The target was an endo-1,4-beta-xylanase from Bacteroides, an enzyme that cleaves the plant polysaccharide xylan; the sequence may cover only one domain.

Target sequence: MATADVPQGPFRQEVKQPIWDEKSIDTSLFIDDDGTPYLYFVRFTDGNVIWVAEMNDDLTGIKQETLTECIKVGEPWELSQDKPARVAEGPSVLKKEDVYYLVYSANHFESKNYGVGYATSDSPMGPWKKYEGNPILQRADGLTGTGHGAPFRCKDGSWKYIFHAHWDSTKVQPRTSYIKDFAISDQRTVSIGGTLVRPQVLGSTSPEK

Starting minibinder, 65 residues: MLDISSKKYFVIRDSDGDILGIIPKKNVRQLVLMNDDDGSITIIITQDDDDDPLIFVGDKLKLEF

Backbone model:
């Protein structure tokens, strides 16, 4: 029989925020080398804008005073002629050799030009500089609407990027998941490339191999 | 048994409320939650270097902390 302390509810304002549930648009937790937790998430402030905050140590809420803007749209590839919405979303942060890389998606999700870019900083809080060669994924392998994903590291040390694309050239939904290779070069350049793979996950709870 | 109410864990449930995963917060280096317009949710959890990431995909998944 398990023994447990009396359950404790969150009583602080930031602890009760549903940042981690279906009401939050795209959230990403990054634990820096010194153990400091950062949360990247989307706020609707000028369209969908990516923000960062430091979290409290038990990862139940953000420190509101640290709230800082990261990425908002402004580059031509990030804007849609057909859809006026301004969207930067799907943030993930990685660190390599003291440089932080914020990988994000932009454009309206129904736009065929929905794509992926990145920005760099010397700090998890920014300021962020967008890569001049963005987007690094857009209209690839005959797919459109490519993005809304995240990089991840496999056990063998290789990196991958899982993402969505439109169903086909005439239909957005249901979106289909794909995987490509992900890399950060010694010249501080992020790439998404290699062979297009379709994950075979049908309601699975199993970790990907 | 585990005390999942202790705030030491991330808990992932499906739309029926069944637990799909219980992950100690101390093991987590990165966690990503992506919410699609059709209600599909993807959760990716990266732990320390020894393991592949945990990836949960499903309709209306819930993350508890």
């Amino acid at each position: 029989m398990a023994t447990a302390d009396v359950p404790q509810g969150p009583f602080r304002q930031e602890v009760k925020q549903p940042i981690w549930d279906e009401k939050s648009i795209d959230t990403s937790l990054f634990i820096d080398d010194d153990g400091t937790p950062y949360l990247y998430f989307v706020r609707f402030t000028d369209g969908n804008v990516i923000w960062v905050a430091e979290m409290n140590d038990d990862l139940t809420g953000i420190k509101q005073e640290t709230l800082t803007e990261c990425i908002k749209v402004g580059e031509p590839w990030e804007l849609s002629q057909d859809k006026p919405a301004r969207v930067a979303e799907g943030p993930s942060v990685l660190k390599k050799e003291d440089v932080y890389y914020l990988v994000y998606s932009a454009n309206h999700f129904e736009s065929k030009n929905y794509g992926v870019g990145y920005a760099t900083s010397d700090s998890p809080m920014g300021p962020w500089k967008k890569y001049e060669g963005n987007p690094i994924l857009q209209r690839a392998d005959g797919l459109t609407g490519t993005g809304h994903g995240a990089p991840f590291r496999c056990k063998d040390g290789s990196w991958k990027y899982i993402f969505h694309a439109h169903w086909d050239s005439t239909k957005v939904q249901p979106r289909t998941s794909y995987i490509k290779d992900f890399a950060i070069s010694d010249q501080r350049t992020v790439s998404i490339g290699g062979t297009l793979v379709r994950p075979q996950v049908l309601g699975s709870t199993s970790p990907e191999k | 048994m585990l005390d999942i109410s202790s705030k030491k864990y991330f808990v992932i449930r499906d739309s029926d409320g069944d637990i799909l995963g219980i992950i100690p917060k101390k093991n987590v280096r990165q966690l990503v939650l992506m919410n699609d317009d059709d209600g599909s949710i993807t959760i990716i959890i990266t732990q320390d270097d020894d393991d592949d990431p945990l990836i949960f995909v499903g309709d209306k998944l819930k993350l508890e902390f």

The site centred on target strands D26–I31 and A150–C154, with W20, L59 and T60 on one flank and H148, H164 and R175 on another. The binder's third strand paired backbone to backbone with the first of these strands. All structures and binding effects here were predicted rather than measured, and could be mistaken. Each variant carried replacements in the binder and was compared with the reference, the best design up to that point.

Predicted binding after D48P and L63H deteriorated. Loop residue 48 lost a marginal contact with the target's R153, while position 63 traded hydrophobic contact with the target's W20 for backbone pairing with Q200. The binder moved, and its R29 no longer paired with the target's I31.

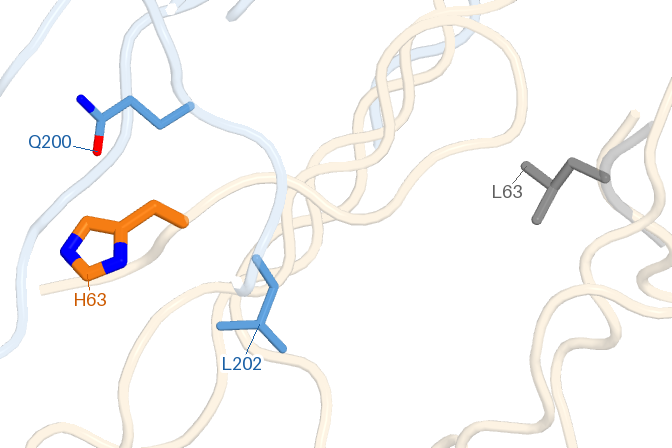
L63H near target Q200 and L202, with the old side chain gray, the new one orange and target residues blue. These views use one predicted model apiece and draw its polar contacts as dashes; a bond that most other predictions lack is treated as absent in the text.

Under the S5D and V32A variant, the modelled interaction was essentially unaffected, and the reference was kept. Loop position 5 hardly reached the target in either form. In the third strand, valine had rested against the target's A150, which alanine only grazed, suggesting that this contact was not essential.

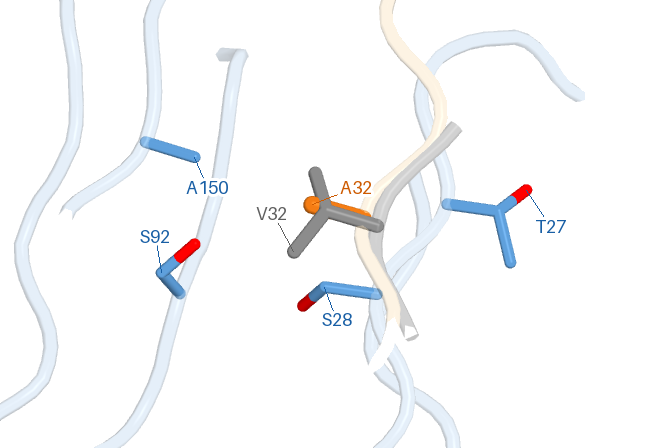
V32A beside target T27, S28, S92 and A150.

From what the model said, K25Y with I44M likely diminished binding greatly. No credible bound arrangement emerged, so the new contacts were unknown. Loop residue K25 had hydrogen-bonded to the backbone of target D58 and lain against L59, while I44, in the fourth strand, had skimmed target A150, F152 and I162. Either replacement could have been responsible.

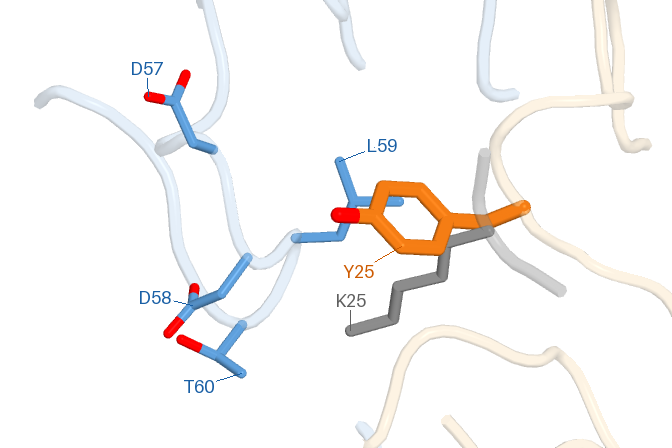
K25Y with target D57, D58, L59 and T60.

The L31Q and D36E variant was predicted to be much the weaker binder, and it too could not be placed reliably. Both positions lay in the third strand. L31 had covered the target's W20 and L29, nonpolar partners ill suited to glutamine, and D36 had bonded to the target's H164 and R175.

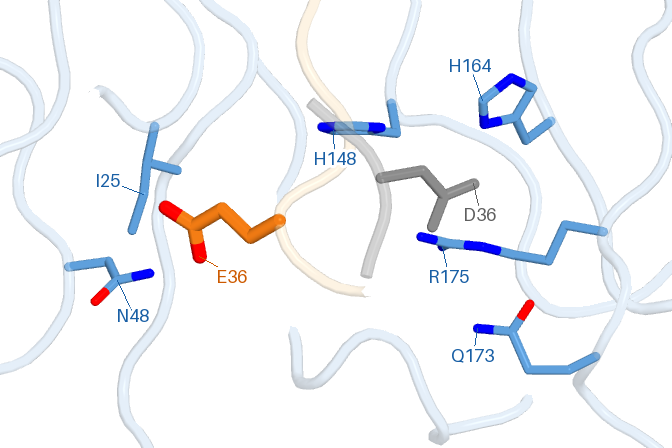
D36E, overlaid on the earlier pose, among target H148, H164, Q173 and R175.

With I44V, the binder was expected to hold the target more tightly. Valine, one carbon smaller, settled against target A150 and F152, which isoleucine had only brushed, and the binder's P53 reached target C154. The shorter side chain probably let the surfaces fit more closely. This variant became the reference.

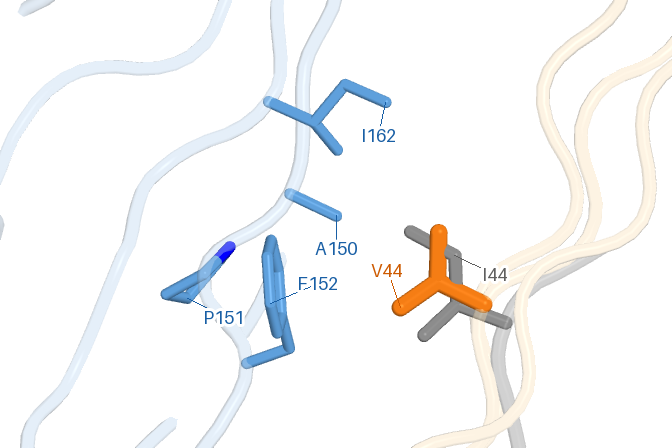
I44V beside target A150, P151, F152 and I162.

Computed binding after K25L and F65W deteriorated sharply. Leucine still touched the target's L59 but had no amino group to bond with the D58 backbone. The terminal tryptophan kept contact with target W20 and bonded to the L59 backbone, but left T60. The binder also shifted, losing the salt bridge from its D49 to target R153.

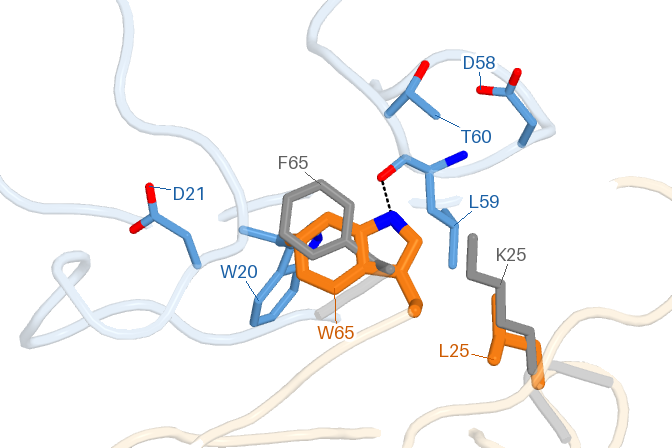
F65W and K25L near target W20, D58, L59 and T60.

Under R29K and T42D, the predicted interaction was disfavoured. Lysine preserved the third strand's pairing with target I31. Aspartate, in the fourth strand, gained hydrogen bonds to target H164 and S177, but the binder's D36 lost its own bond to H164. The neighbouring acids may have competed for that histidine.

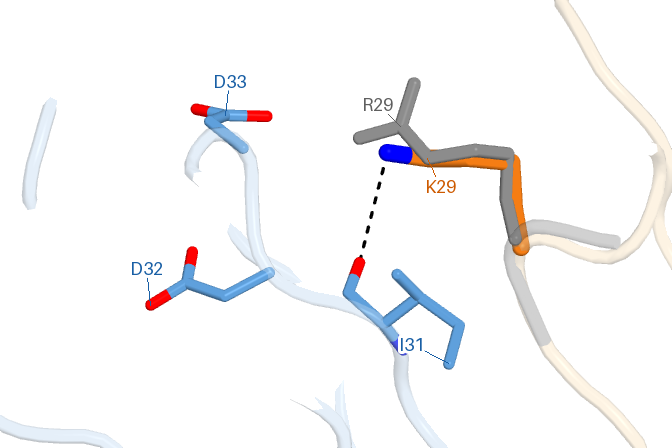
R29K beside target I31, D32 and D33.

According to the model, D36E with F65Y likely enhanced binding. The longer glutamate hydrogen-bonded to both H148 and H164 of the target, though the salt bridge to R175 lapsed. Tyrosine stayed against target T60 but left W20. Neither could take sole credit, and both entered the reference. Since glutamate was tolerated here, L31Q became the likelier cause of the earlier collapse.

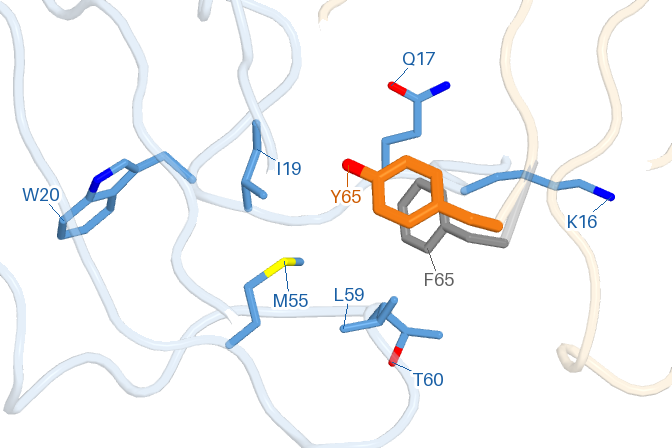
F65Y near target I19, W20, L59 and T60.

The T42F variant was the weaker binder in the prediction. Threonine had scarcely reached the target's H164, whereas phenylalanine spread over G149, I162, F163 and H164. The binder's V44, however, lost target A150. As with aspartate at position 42, new contacts apparently came at a neighbour's expense.

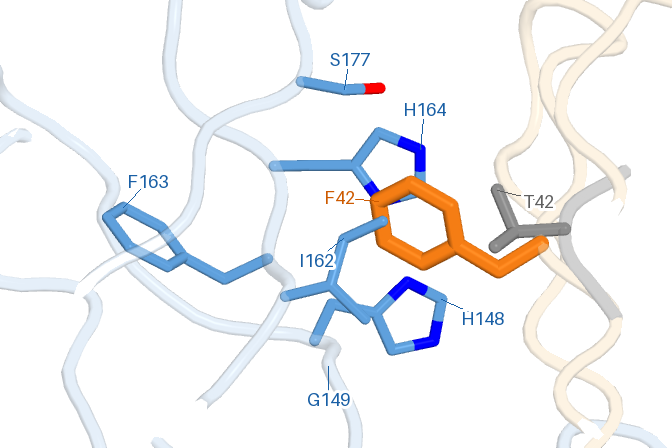
T42F among target G149, I162, F163 and H164.

With E36Q and D38V, the binder was expected to hold more loosely. Glutamine bonded to target S177 but gave up the hydrogen bonds to H148 and H164, and valine lost the loop's faint contact with target Q173–R175. Removing acids beside histidines and an arginine plausibly worsened the electrostatic match.

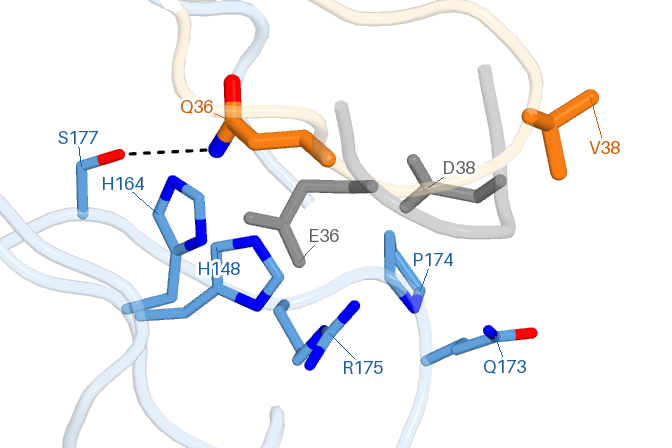
E36Q and D38V near target H148, H164, R175 and S177.

Modelled binding after T46D and Q47N deteriorated. In the fourth strand, aspartate formed a salt bridge with target R153, and asparagine retained the backbone bond to it. Elsewhere, binder V44 lost target F152 and binder D37 lost target Q173. An exposed salt bridge may have been too little compensation.

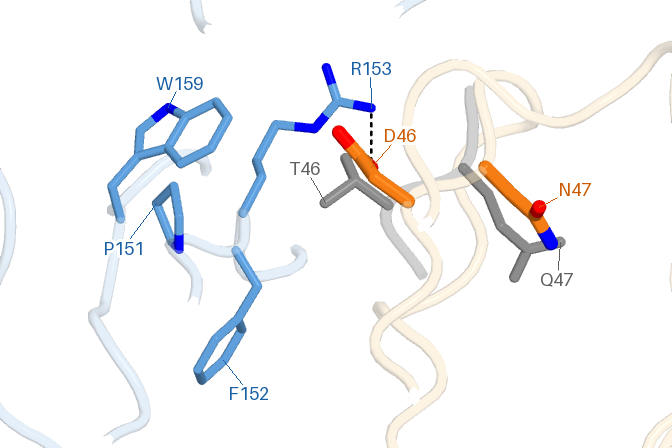
T46D and Q47N beside target F152, R153 and W159.

Under K7W and L20M, the computed interaction was strongly disfavoured. Tryptophan lost the loop's slight contact with target D58 and T60, and methionine, in the second strand, merely grazed the target's tail. The binder moved and its contacts with target H148 and Q173 suffered, but the local changes did not explain so large an effect.

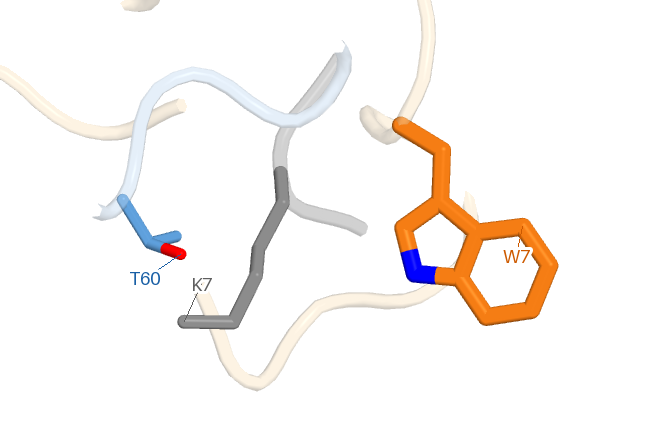
K7W near target T60.

From the model, Y65K likely diminished binding. Tyrosine had leaned on the target's T60, while lysine found no lasting partner. The binder repositioned, and its E36 lost target H148. This single replacement suggested that the terminal ring helped hold the whole arrangement.

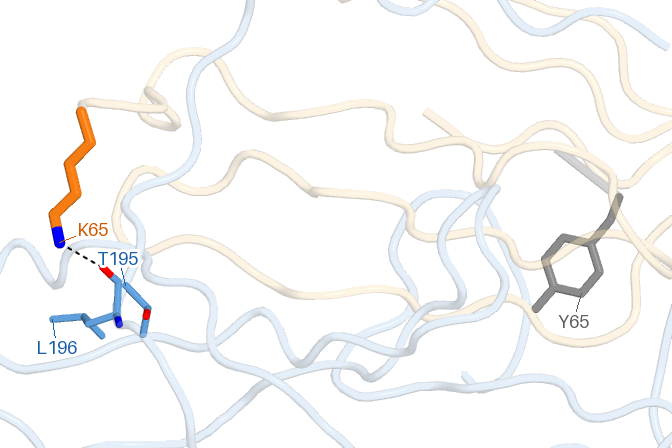
Y65K, with the old binder overlaid on the new pose, near target T195 and L196.

The D52S and P53A variant came out as the weaker predicted binder. In this loop, serine touched target C154 and K155 but lacked a charge to complement the lysine. Alanine gained backbone pairing with target R153 yet covered less of F152–C154 than proline had. The binder's V44 again lost F152.

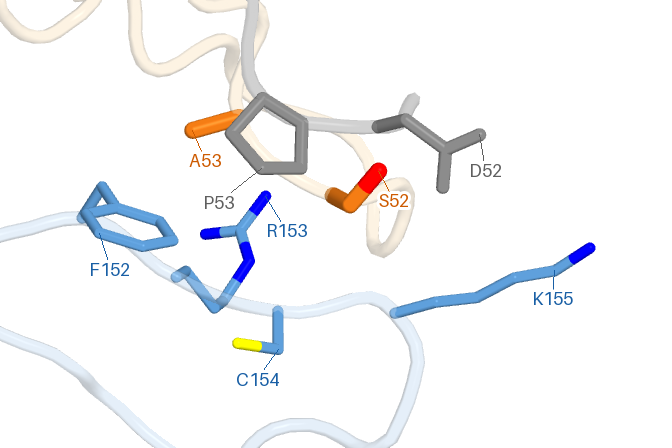
P53A and D52S along target F152, R153, C154 and K155.

With M34L and D37P, the binder was expected to hold more tightly. Leucine kept the third strand's contacts with target H148 and G149 and added D26. Proline exchanged polar bonds to target Q173 and R175 for contact with F109, and binder E36 lost its hydrogen bond to H164. Better nonpolar fit or a stiffer loop may have outweighed those losses. Both replacements joined the reference.

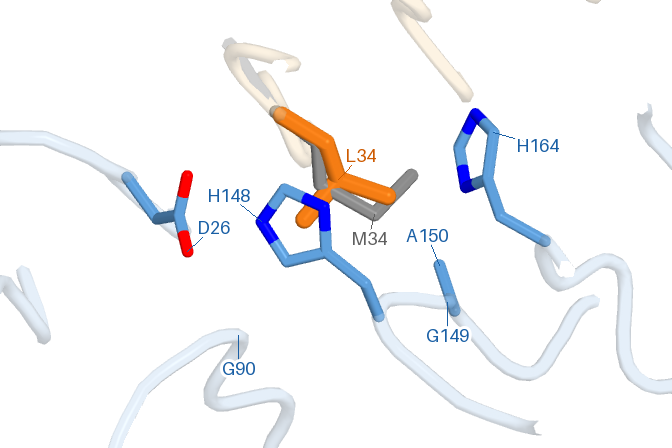
M34L among target D26, H148, G149 and A150.

Predicted binding after N35D and Y65L deteriorated, and the binder shifted. Aspartate added a hydrogen bond to the backbone of target D26 but put like charges close together. Leucine retained target I19 and T60, while losing P18 and the tyrosine's bond to the I19 backbone. Either repulsion or loss of the ring could have mattered.

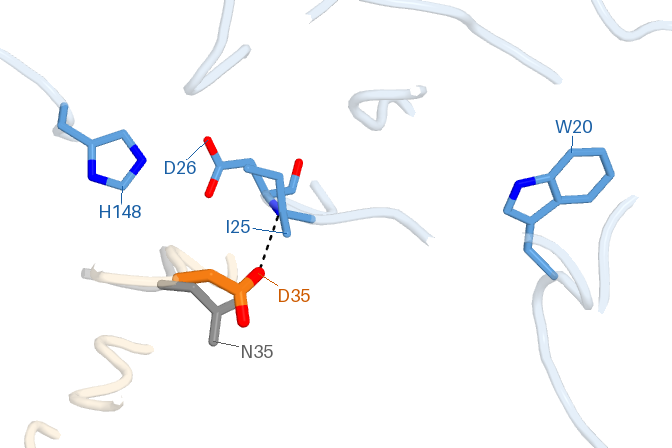
N35D beside target W20, I25, D26 and H148.

Under F10I, the modelled interaction was disfavoured. From the first strand, phenylalanine had reached the target's L29 and L59. Isoleucine made no lasting contact and the binder moved, suggesting that this patch needed the ring's reach as well as its hydrophobicity.

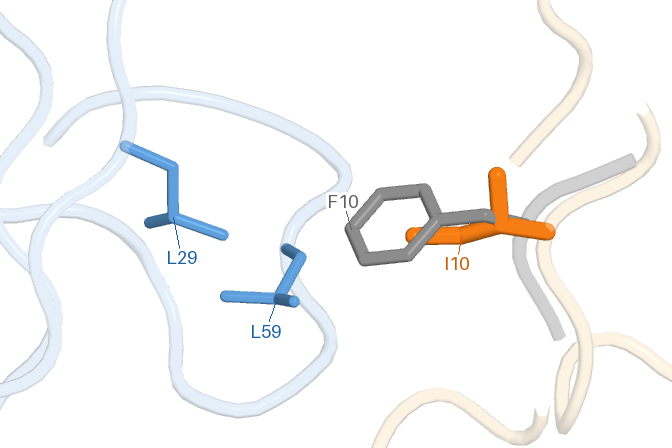
F10I near target L29 and L59.

The best design overall carried M34L, D36E, D37P, I44V and F65Y. It was predicted to bind far better than the starting design, with a confidently modelled interface.

Final sequence: MLDISSKKYFVIRDSDGDILGIIPKKNVRQLVLLNEPDGSITIVITQDDDDDPLIFVGDKLKLEY

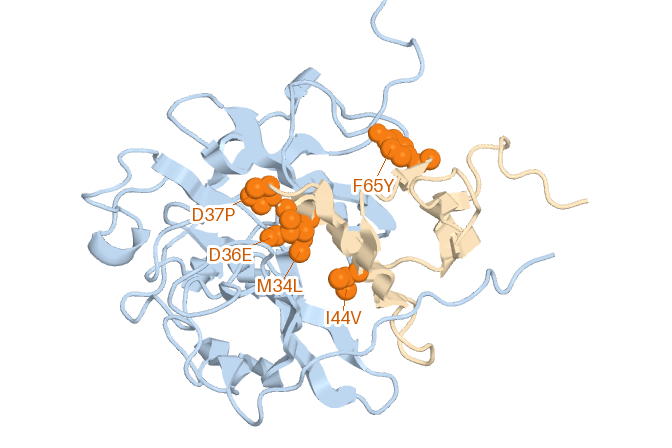
The final complex, with the target pale blue, the binder pale orange and side chains changed from the start as orange spheres.

The predictions favoured a binder that paired its R29, L31 and L33 with the target's I31, L29 and T27, supported by well-fitted nonpolar side chains. Single replacements gave the clearest guidance: phenylalanine at binder position 10 against target L29 and L59, compact valine at 44 against target A150 and F152, threonine over phenylalanine at 42, and tyrosine over lysine at 65 near target T60.

Paired replacements, less conclusively, favoured binder K25 by the target's D58 backbone, hydrophobic L31 and L34, neutral N35 beside target D26, acidic E36 toward target H148, H164 and R175, and prolines at 37 and 53 against target F109 and F152. They argued against an acid at binder position 35 or 42, tryptophan at 65 combined with loss of K25, and, more broadly, new contacts gained by displacing established ones.